# Side-chain changes in a nanobody designed against a DUF1905 protein

The target was a bacterial DUF1905 domain-containing protein.

Target sequence: MIIVFEAKLWEWDARRADSWVFVSLPADASEDIRELSAEPRRGFGSVRVRVTIGATSWKTSIFPDGSREAYVLPLKRAVREAEGLGVGDTCTVTVELVDF

Starting nanobody, numbered sequentially along the chain: QVQLQESGGGLVQPGGSLRLSCAASGFDEDKKRMSWVRQAPGEGREWVSSISDSGSFRYYADSVKGRFTIARDNVKNTLYLLMDSLKSDDTAVYYCARSKRPSSLGADSWGQGTQVTVSS

This is the structural model for those sequences.
């Protein structure tokens, strides 16, 4: 299953220079992924995915965020720099579920 | 009650393109997720693609990756499926549906279907 959505970059702890940066999947899409993920996954409920943003594509995992009831996707600095993205920017994200 | 009417099906050669439309009419208090589901001869129904109520996020089955595009126009109350690089495996009756979830065959409303045939 392939999911295409727009998301805003947000920072885990804005008080720290090296804080992690994320995008959140839509809550409805996160519920759908959770139901499709009936079998055990690696990590703490994480789901393995292939992500594409702009010209950059890579394999990673998305993680449940109990406070938001959604999956979150970490964006490494190298990806953000390659795509010219900063905290507060919006981007189009394509997520492909790989271990289905 | 929402009424759904598909159109745009036909006969096309492999590698060809088609654009399906689904006009929605009638009373609908809630915008809902819309889906395309197909059924090949002698097969069960297969979910193809879904789009959120606003159109802000879209879902595709792996079988149509990179070939099909779903869209909606909420002003015209119309759902679209642009099909490119068609293969013989895409031969089916295509239904639009008001569905609860992507990849689910559960729907509140169905259209009558439009035939797509991919043959040389």
């Amino acid at each position: 299953m392939i999911i295409v959505f727009e998301a805003k970059l947000w920072e885990w702890d804005a008080r720290r220079a090296d804080s992690w940066v994320f995008v959140s999947l839509p809550a409805d899409a996160s519920e759908d992924i959770r139901e499709l993920s009936a079998e055990p996954r690696r990590g703490f409920g994480s789901v393995r995915v292939r992500v594409t943003i702009g010209a950059t594509s890579w394999k990673t995992s998305i993680f449940p965020d109990g406070s938001r009831e959604a999956y979150v996707l970490p964006l490494k600095r190298a990806v953000r720099e390659a795509e010219g993205l900063g905290v507060g920017d919006t981007c189009t994200v394509t997520v492909e579920l790989v271990d289905f | 009650q929402v009424q759904l009417q598909e159109s745009g099906g036909g006969l096309v050669q492999p590698g060809g393109s088609l654009r399906l439309s689904c006009a929605a009419s009638g009373f609908d208090e809630d915008k809902k997720r819309m889906s395309w589901v197909r059924q090949a001869p002698g097969e069960g129904r297969e979910w193809v693609s879904s789009i959120s109520d606003s159109g802000s996020f879209r879902y595709y089955a792996d079988s149509v990756k990179g070939r099909f595009t779903i869209a909606r126009d909420n002003v015209k109350n119309t759902l679209y499926l642009l099909m490119d690089s068609l293969k013989s495996d895409d031969t089916a009756v295509y239904y639009c549906a008001r569905s609860k979830r992507p990849s689910s065959l559960g729907a509140d409303s169905w259209g009558q279907g439009t035939q797509v045939t991919v043959s040389s």

All structures and effects described here were predicted by computation, and none was measured in the laboratory.

## 1. Tyr59 to Val

Changing Tyr59 to Val in the binder's CDR2 left predicted affinity about level with the starting design, which remained the reference. The tyrosine had rested against target Met1, Ile3 and Ala29, hydrogen bonding to Asp32 and the Ala29 backbone. Valine kept only the Met1 and Ile3 contacts, and binder Trp47 lost touch with Met1. A small hydrophobic residue could apparently manage here without the hydrogen bonds.

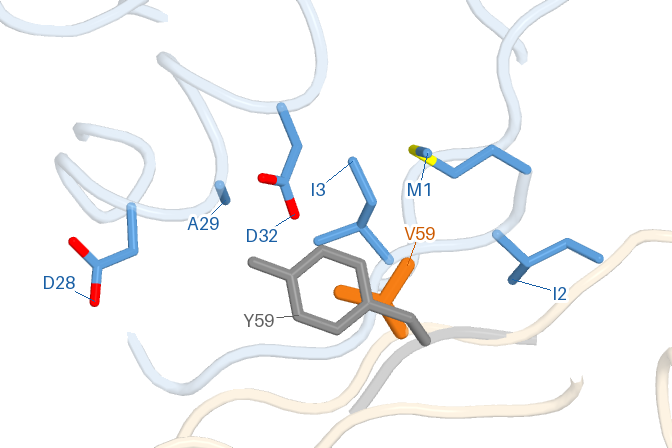
Tyr59 to Val, with the old side chain in gray, the new in orange, and target residues including Met1, Ile3 and Asp32 in blue. Throughout, dashed lines are the polar contacts of just the one model drawn; some don't hold up in repeat predictions, and the text doesn't count them.

## 2. Tyr59 to Phe

Predicted affinity decreased sharply when binder Tyr59 was changed to Phe. Phenylalanine lacks the hydroxyl that can bond to target Ala29 and Asp32, and the binder could no longer be placed reliably. Since valine was tolerated, the cost may have come from holding a large ring beside these polar groups without satisfying them.

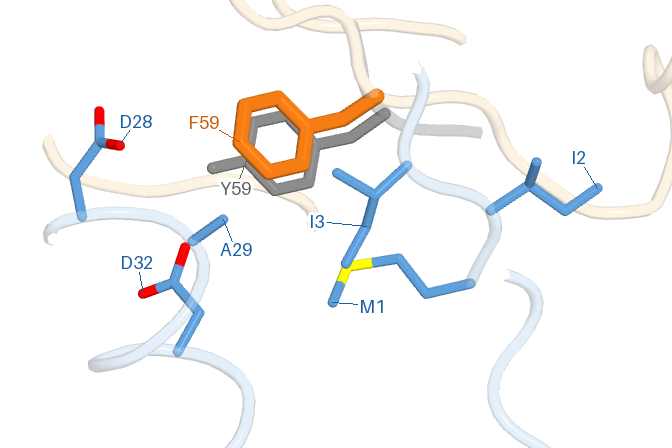
Tyr59 to Phe beside target Ile3, Ala29 and Asp32.

## 3. Gly106 to Ser

The change of Gly106 to Ser in the binder's CDR3 had an essentially neutral predicted effect and was not kept. Neither residue made lasting contact with the target, so the added hydroxyl had no evident partner there.

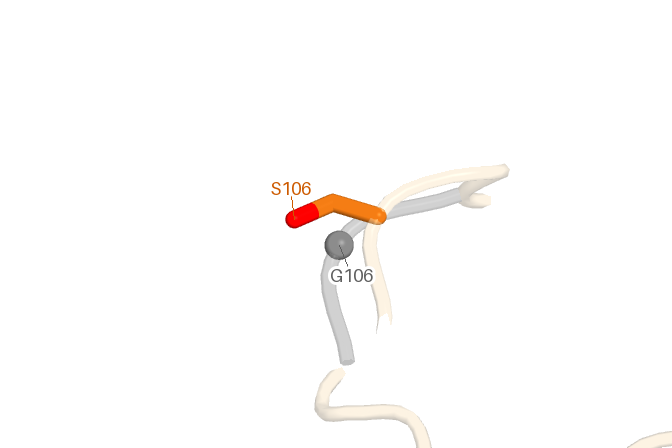
Gly106 to Ser, with no target residue near enough to be drawn.

## 4. Arg33 to Val and Tyr59 to Trp

This candidate combined Arg33 to Val in CDR1 with Tyr59 to Trp, and the predicted effect was strongly negative. Both original binder residues had engaged target Asp32, the arginine through a salt bridge and the tyrosine through a hydrogen bond. No dependable binding mode emerged without them. The lost charge, the bulkier ring or both could have been responsible.

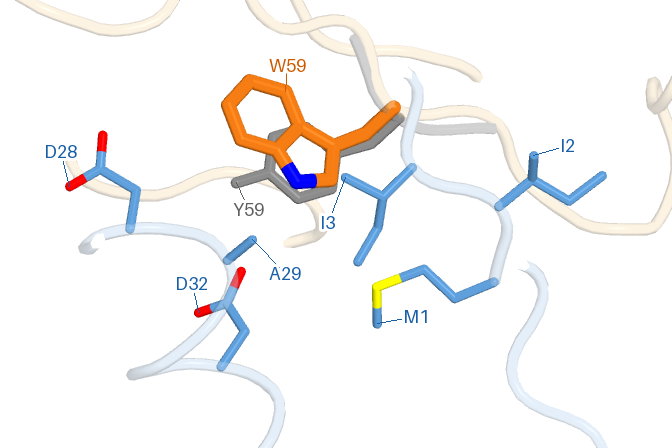
Tyr59 to Trp near target Met1, Ile3 and Asp32.

## 5. Ser104 to Ile and Leu105 to Phe

With Ser104 changed to Ile and Leu105 to Phe in the binder's CDR3, predicted affinity increased. Neither position had held a steady contact before, whereas Ile104 now lay against target Met1 and Asp32, and Phe105 against Leu36 on a target helix.

The new hydrophobic packing seemed to outweigh the loss of binder Arg101's salt bridge to target Glu35 and the loosening of binder Pro102 from Asp32. Both changes entered the reference, their separate contributions unknown.

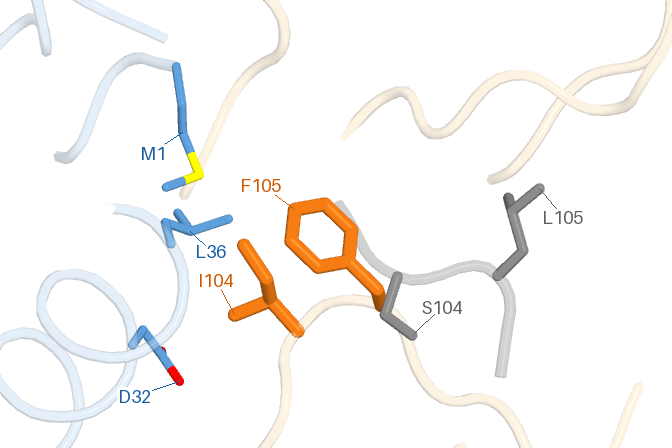
Ser104 to Ile and Leu105 to Phe with target Met1, Asp32 and Leu36, the old binder superimposed on the new pose.

## 6. Glu29 to Phe and Pro102 to Gly

Changing binder Glu29 to Phe in CDR1 and Pro102 to Gly in CDR3 had a positive predicted effect, and the pair was carried forward. Binder position 29 made no stable contact before or after. Pro102 had grazed target Asp32, and Gly102 only brushed Glu35.

These contacts did not explain the gain. Elsewhere, however, binder Ile104 reached target Leu36 and binder Phe105 reached target Met1, so a more flexible loop may have let them settle more closely.

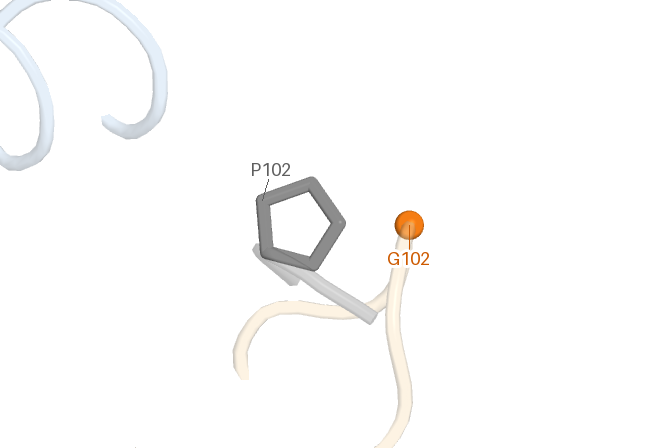
Pro102 to Gly, with the old binder superimposed on the new pose and no target residue within drawing range.

## 7. Phe57 to Ile

Phe57 to Ile, in the binder's CDR2, increased predicted affinity and gave a new reference. The ring had covered target Phe5, Pro26, Asp28 and Ala29, while isoleucine touched only Pro26. Binder Arg58 gained packing against target Val4, and binder Tyr59 lost its packing against Ala29. Perhaps the smaller side chain let CDR2 fit better along the target strand, despite covering less surface itself.

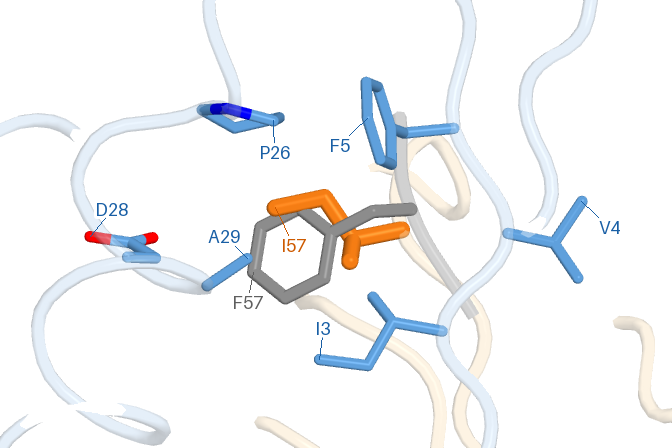
Phe57 to Ile among target Val4, Phe5, Pro26, Asp28 and Ala29.

## 8. Arg58 to Ser and Tyr59 to His

Binder Arg58 was changed to Ser and Tyr59 to His, with a large decrease in predicted affinity. In the reference, Arg58 lay against target Val4 and shared a backbone hydrogen bond with it, while Tyr59 contacted target Ile3 and hydrogen bonded to Asp32. The candidate's placement was too uncertain to assign contacts. Histidine's shorter reach was a plausible cause, although serine may also have destabilized the strand.

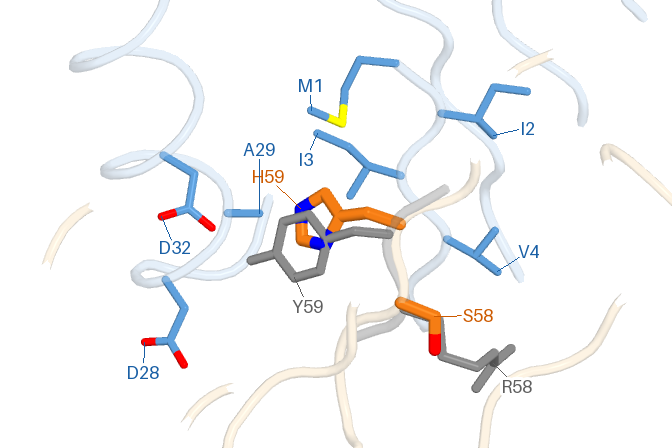
Arg58 to Ser and Tyr59 to His near target Ile3, Val4 and Asp32.

## 9. Ser56 to Asn and Arg58 to Leu

Ser56 to Asn together with Arg58 to Leu, both in CDR2, made little difference to predicted affinity, and the reference stood. Asparagine, like serine, only skimmed target Val4, Phe5 and Glu6. Leucine gave up the packing against Val4 but preserved the backbone hydrogen bond, which does not require an arginine side chain.

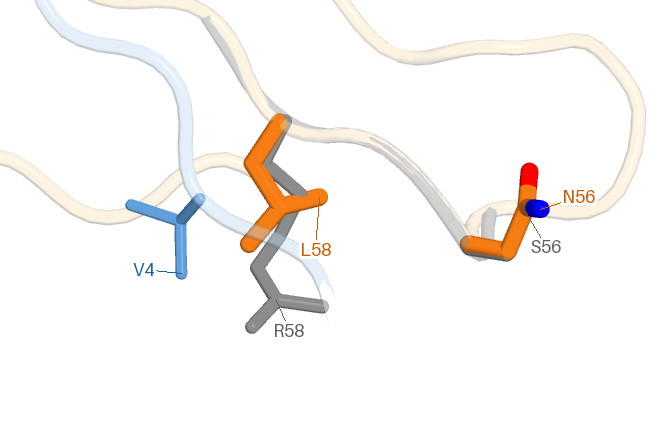
Ser56 to Asn and Arg58 to Leu with target Val4.

## 10. Arg58 to Leu and Ile104 to Leu

When binder Arg58 to Leu was paired with Ile104 to Leu, the predicted effect was negligible and neither was adopted. Leu58 retained only the backbone bond to target Val4. At binder position 104, packing shifted from target Asp32 to Met1, suggesting that an aliphatic side chain could use either surface.

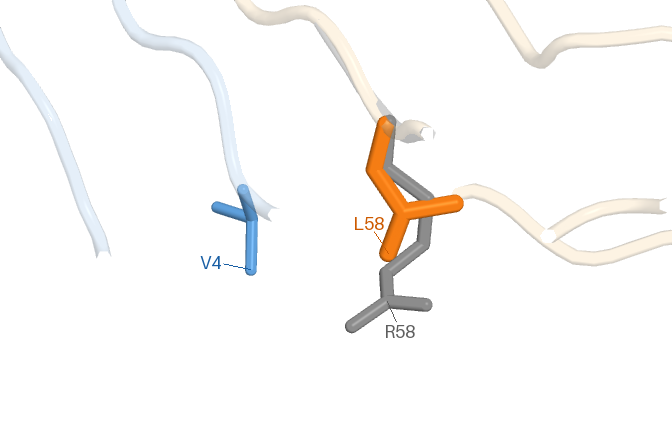
Arg58 to Leu opposite target Val4.

## 11. Ile57 to Arg and Tyr59 to Phe

Changing binder Ile57 to Arg and Tyr59 to Phe greatly decreased predicted affinity. Arg57 kept the contact with target Pro26 and added packing and a salt bridge to Asp28. Phe59 lay against target Ile3 and Ala29 but lost the hydrogen bond to Asp32. The new ion pair did not rescue the candidate, possibly because pairing surface charges means stripping water from them.

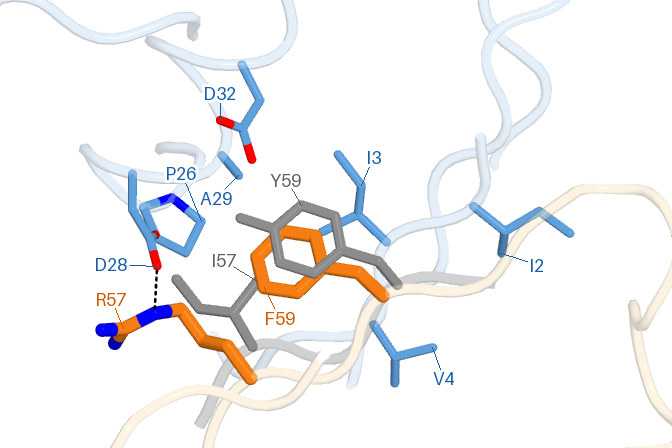
Ile57 to Arg and Tyr59 to Phe with target Ile3, Pro26, Asp28 and Asp32.

## 12. Arg58 to Leu and Ile104 to Met

A binder carrying Arg58 to Leu and Ile104 to Met roughly matched the reference in predicted affinity and did not replace it. Leu58 preserved both the backbone bond and the packing at target Val4. Met104 touched target Met1 as well as Asp32, and binder Ile57 reached target Ala29, but the extra contact brought no clear benefit.

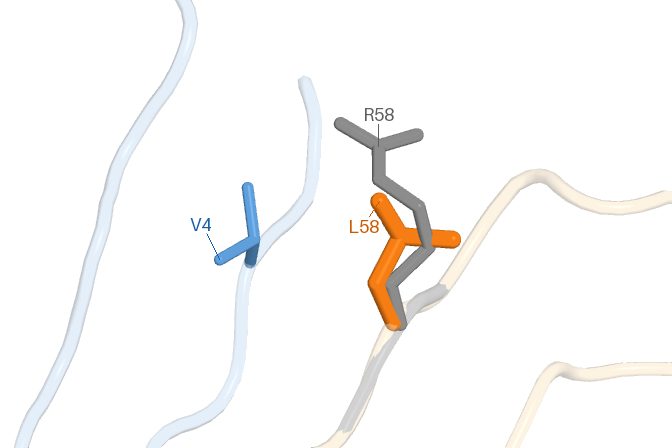
Arg58 to Leu alongside target Val4.

## 13. Tyr59 to Phe and Ile104 to Ala

For binder Tyr59 to Phe combined with Ile104 to Ala, the predicted effect was negative. Phe59 stayed on target Ile3 but exchanged its hold on Asp32 for contact with Ala29. Ala104 still touched Asp32, and its backbone formed a hydrogen bond to target Glu35. The missing tyrosine hydroxyl seemed the likelier cause, although this pair could not establish that.

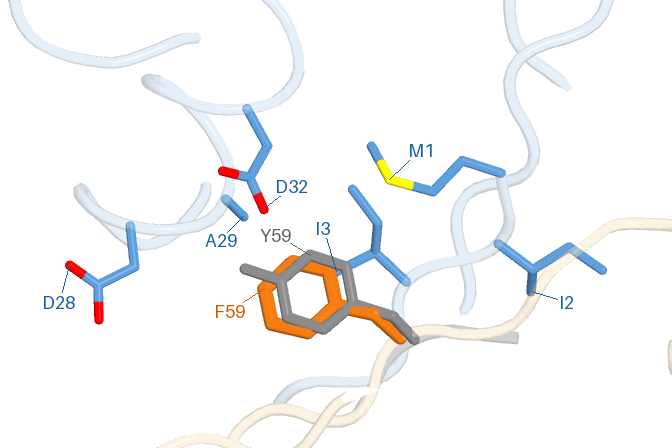
Tyr59 to Phe near target Ile3, Ala29 and Asp32.

## 14. Arg58 to Tyr and Tyr59 to Ala

Arg58 to Tyr with Tyr59 to Ala in the binder produced a steep decrease in predicted affinity. The original residues had engaged target Ile3, Val4 and Asp32, whereas the candidate had no trustworthy docked arrangement. Neighboring side chains in a strand point in opposite directions, so a tyrosine at 58 probably could not stand in for the one at 59.

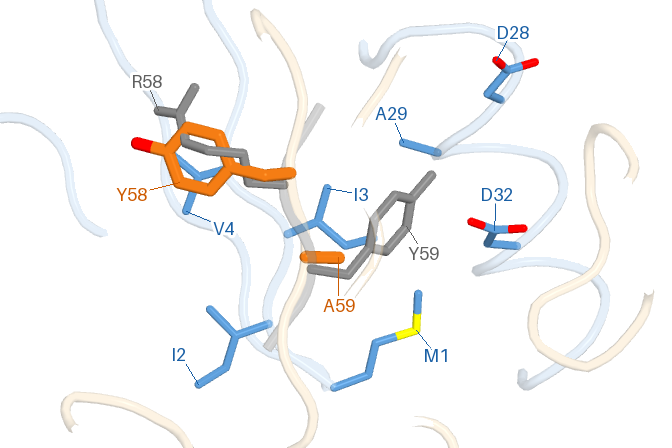
Arg58 to Tyr and Tyr59 to Ala beside target Ile3, Val4 and Asp32.

## 15. Ile57 to Phe and Arg58 to Lys

Returning binder Ile57 to Phe while changing Arg58 to Lys decreased predicted affinity. The ring again spread from target Pro26 over Phe5, Asp28 and Ala29, and binder Tyr59 regained target Met1 and Ala29. Lys58 kept the backbone bond to target Val4 but not the packing. The result agreed with the preference for isoleucine in candidate 7, though lysine may have contributed.

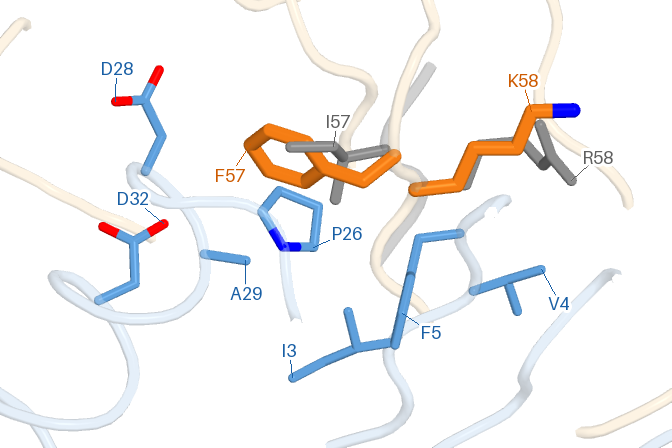
Ile57 to Phe and Arg58 to Lys with target Val4, Phe5, Pro26 and Asp28.

## 16. Arg58 to Leu

On its own, binder Arg58 to Leu left predicted affinity practically unchanged, and arginine was retained. Packing against target Val4 disappeared while the backbone hydrogen bond persisted, which suggested that the main chain mattered more here than the charge.

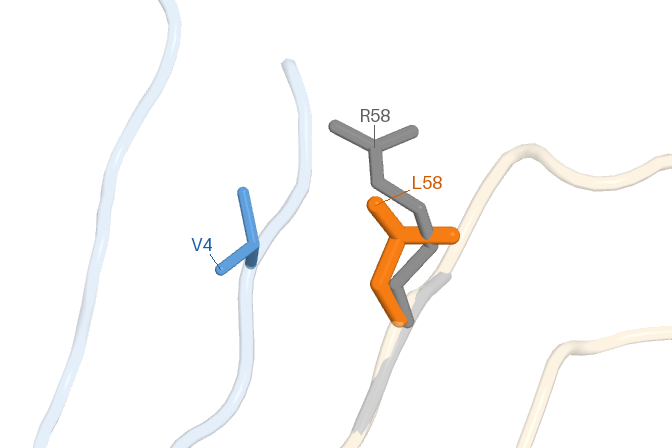
Arg58 to Leu next to target Val4.

## 17. Tyr59 to Phe

Binder Tyr59 to Phe, made alone in the current reference, had a negative predicted effect. The ring remained against target Ile3 and picked up Ala29, but lost both packing and hydrogen bonding to Asp32. This isolated the value of the hydroxyl, with a milder penalty than in the starting design.

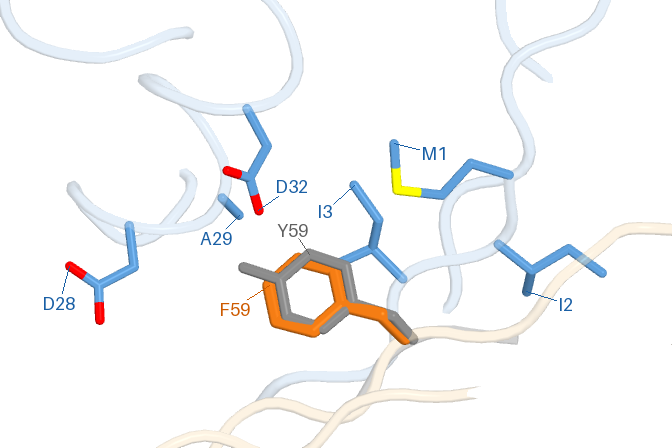
Tyr59 to Phe among target Ile3, Ala29 and Asp32.

## 18. Tyr59 to Arg and Ile104 to Val

Changing binder Tyr59 to Arg and Ile104 to Val led to a decrease in predicted affinity. Arg59 stayed against target Ile3 and replaced the tyrosine's hydrogen bond with salt bridges to Asp28 and Asp32. Val104 touched target Met1, Glu35 and Leu36 in addition to Asp32. Target Asp28 also gained a salt bridge from binder Arg33 and packing from binder Ile57.

These added contacts did not account for the decline, although crowding and desolvating charged groups may have been costly.

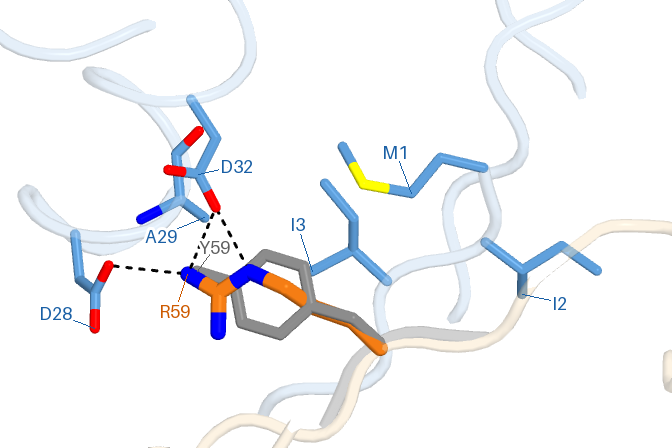
Tyr59 to Arg with target Ile3, Asp28 and Asp32.

## The resulting design and the target's preferences

Candidate 7 was the best overall, carrying Glu29 to Phe, Phe57 to Ile, Pro102 to Gly, Ser104 to Ile and Leu105 to Phe. Its predicted affinity was far above that of the starting design, and its interface was modelled with confidence.

Final sequence: QVQLQESGGGLVQPGGSLRLSCAASGFDFDKKRMSWVRQAPGEGREWVSSISDSGSIRYYADSVKGRFTIARDNVKNTLYLLMDSLKSDDTAVYYCARSKRGSIFGADSWGQGTQVTVSS

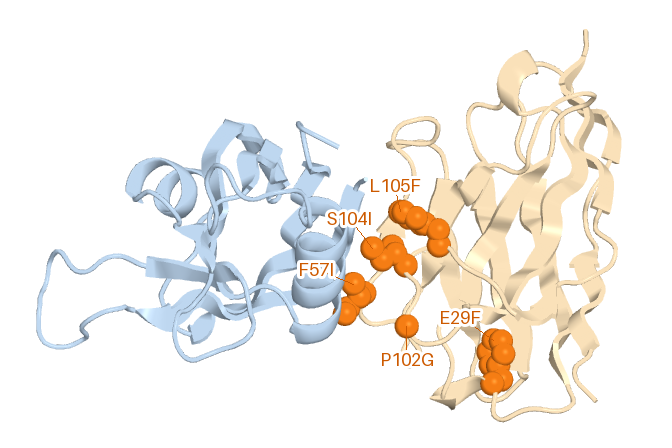
The final complex, with the target in pale blue, the binder in pale orange and the side chains that differ from the start as orange spheres.

The predictions favored a binder that paired with the target's N-terminal strand while gripping the helical surface around Asp32. Binder Arg58 and Tyr60 formed backbone hydrogen bonds to target Val4 and Ile2, respectively, and leucine served about as well at 58. In the binder's framework, Trp47 and Asp62 engaged target Met1 and Lys65 formed a salt bridge with target Glu96, though none of these was varied.

Facing target Asp32, the favored arrangement had binder Arg33, which was never changed alone, and a tyrosine at 59 that combined packing with a hydrogen bond. Isoleucine was preferred to phenylalanine at binder position 57. In CDR3, the predictions favored an aliphatic residue at 104, where Ile, Leu and Met appeared comparable, together with Phe105 against target Leu36. Binder Gly102 and Phe29 were supported only as a pair.

The main thing to avoid was replacing binder Tyr59. Valine was tolerated in the starting design, but every other candidate altered there lost predicted affinity. Extra salt bridges to target Asp28 did not make up for that loss, and broader contact alone was a poor guide to what the predictions favored.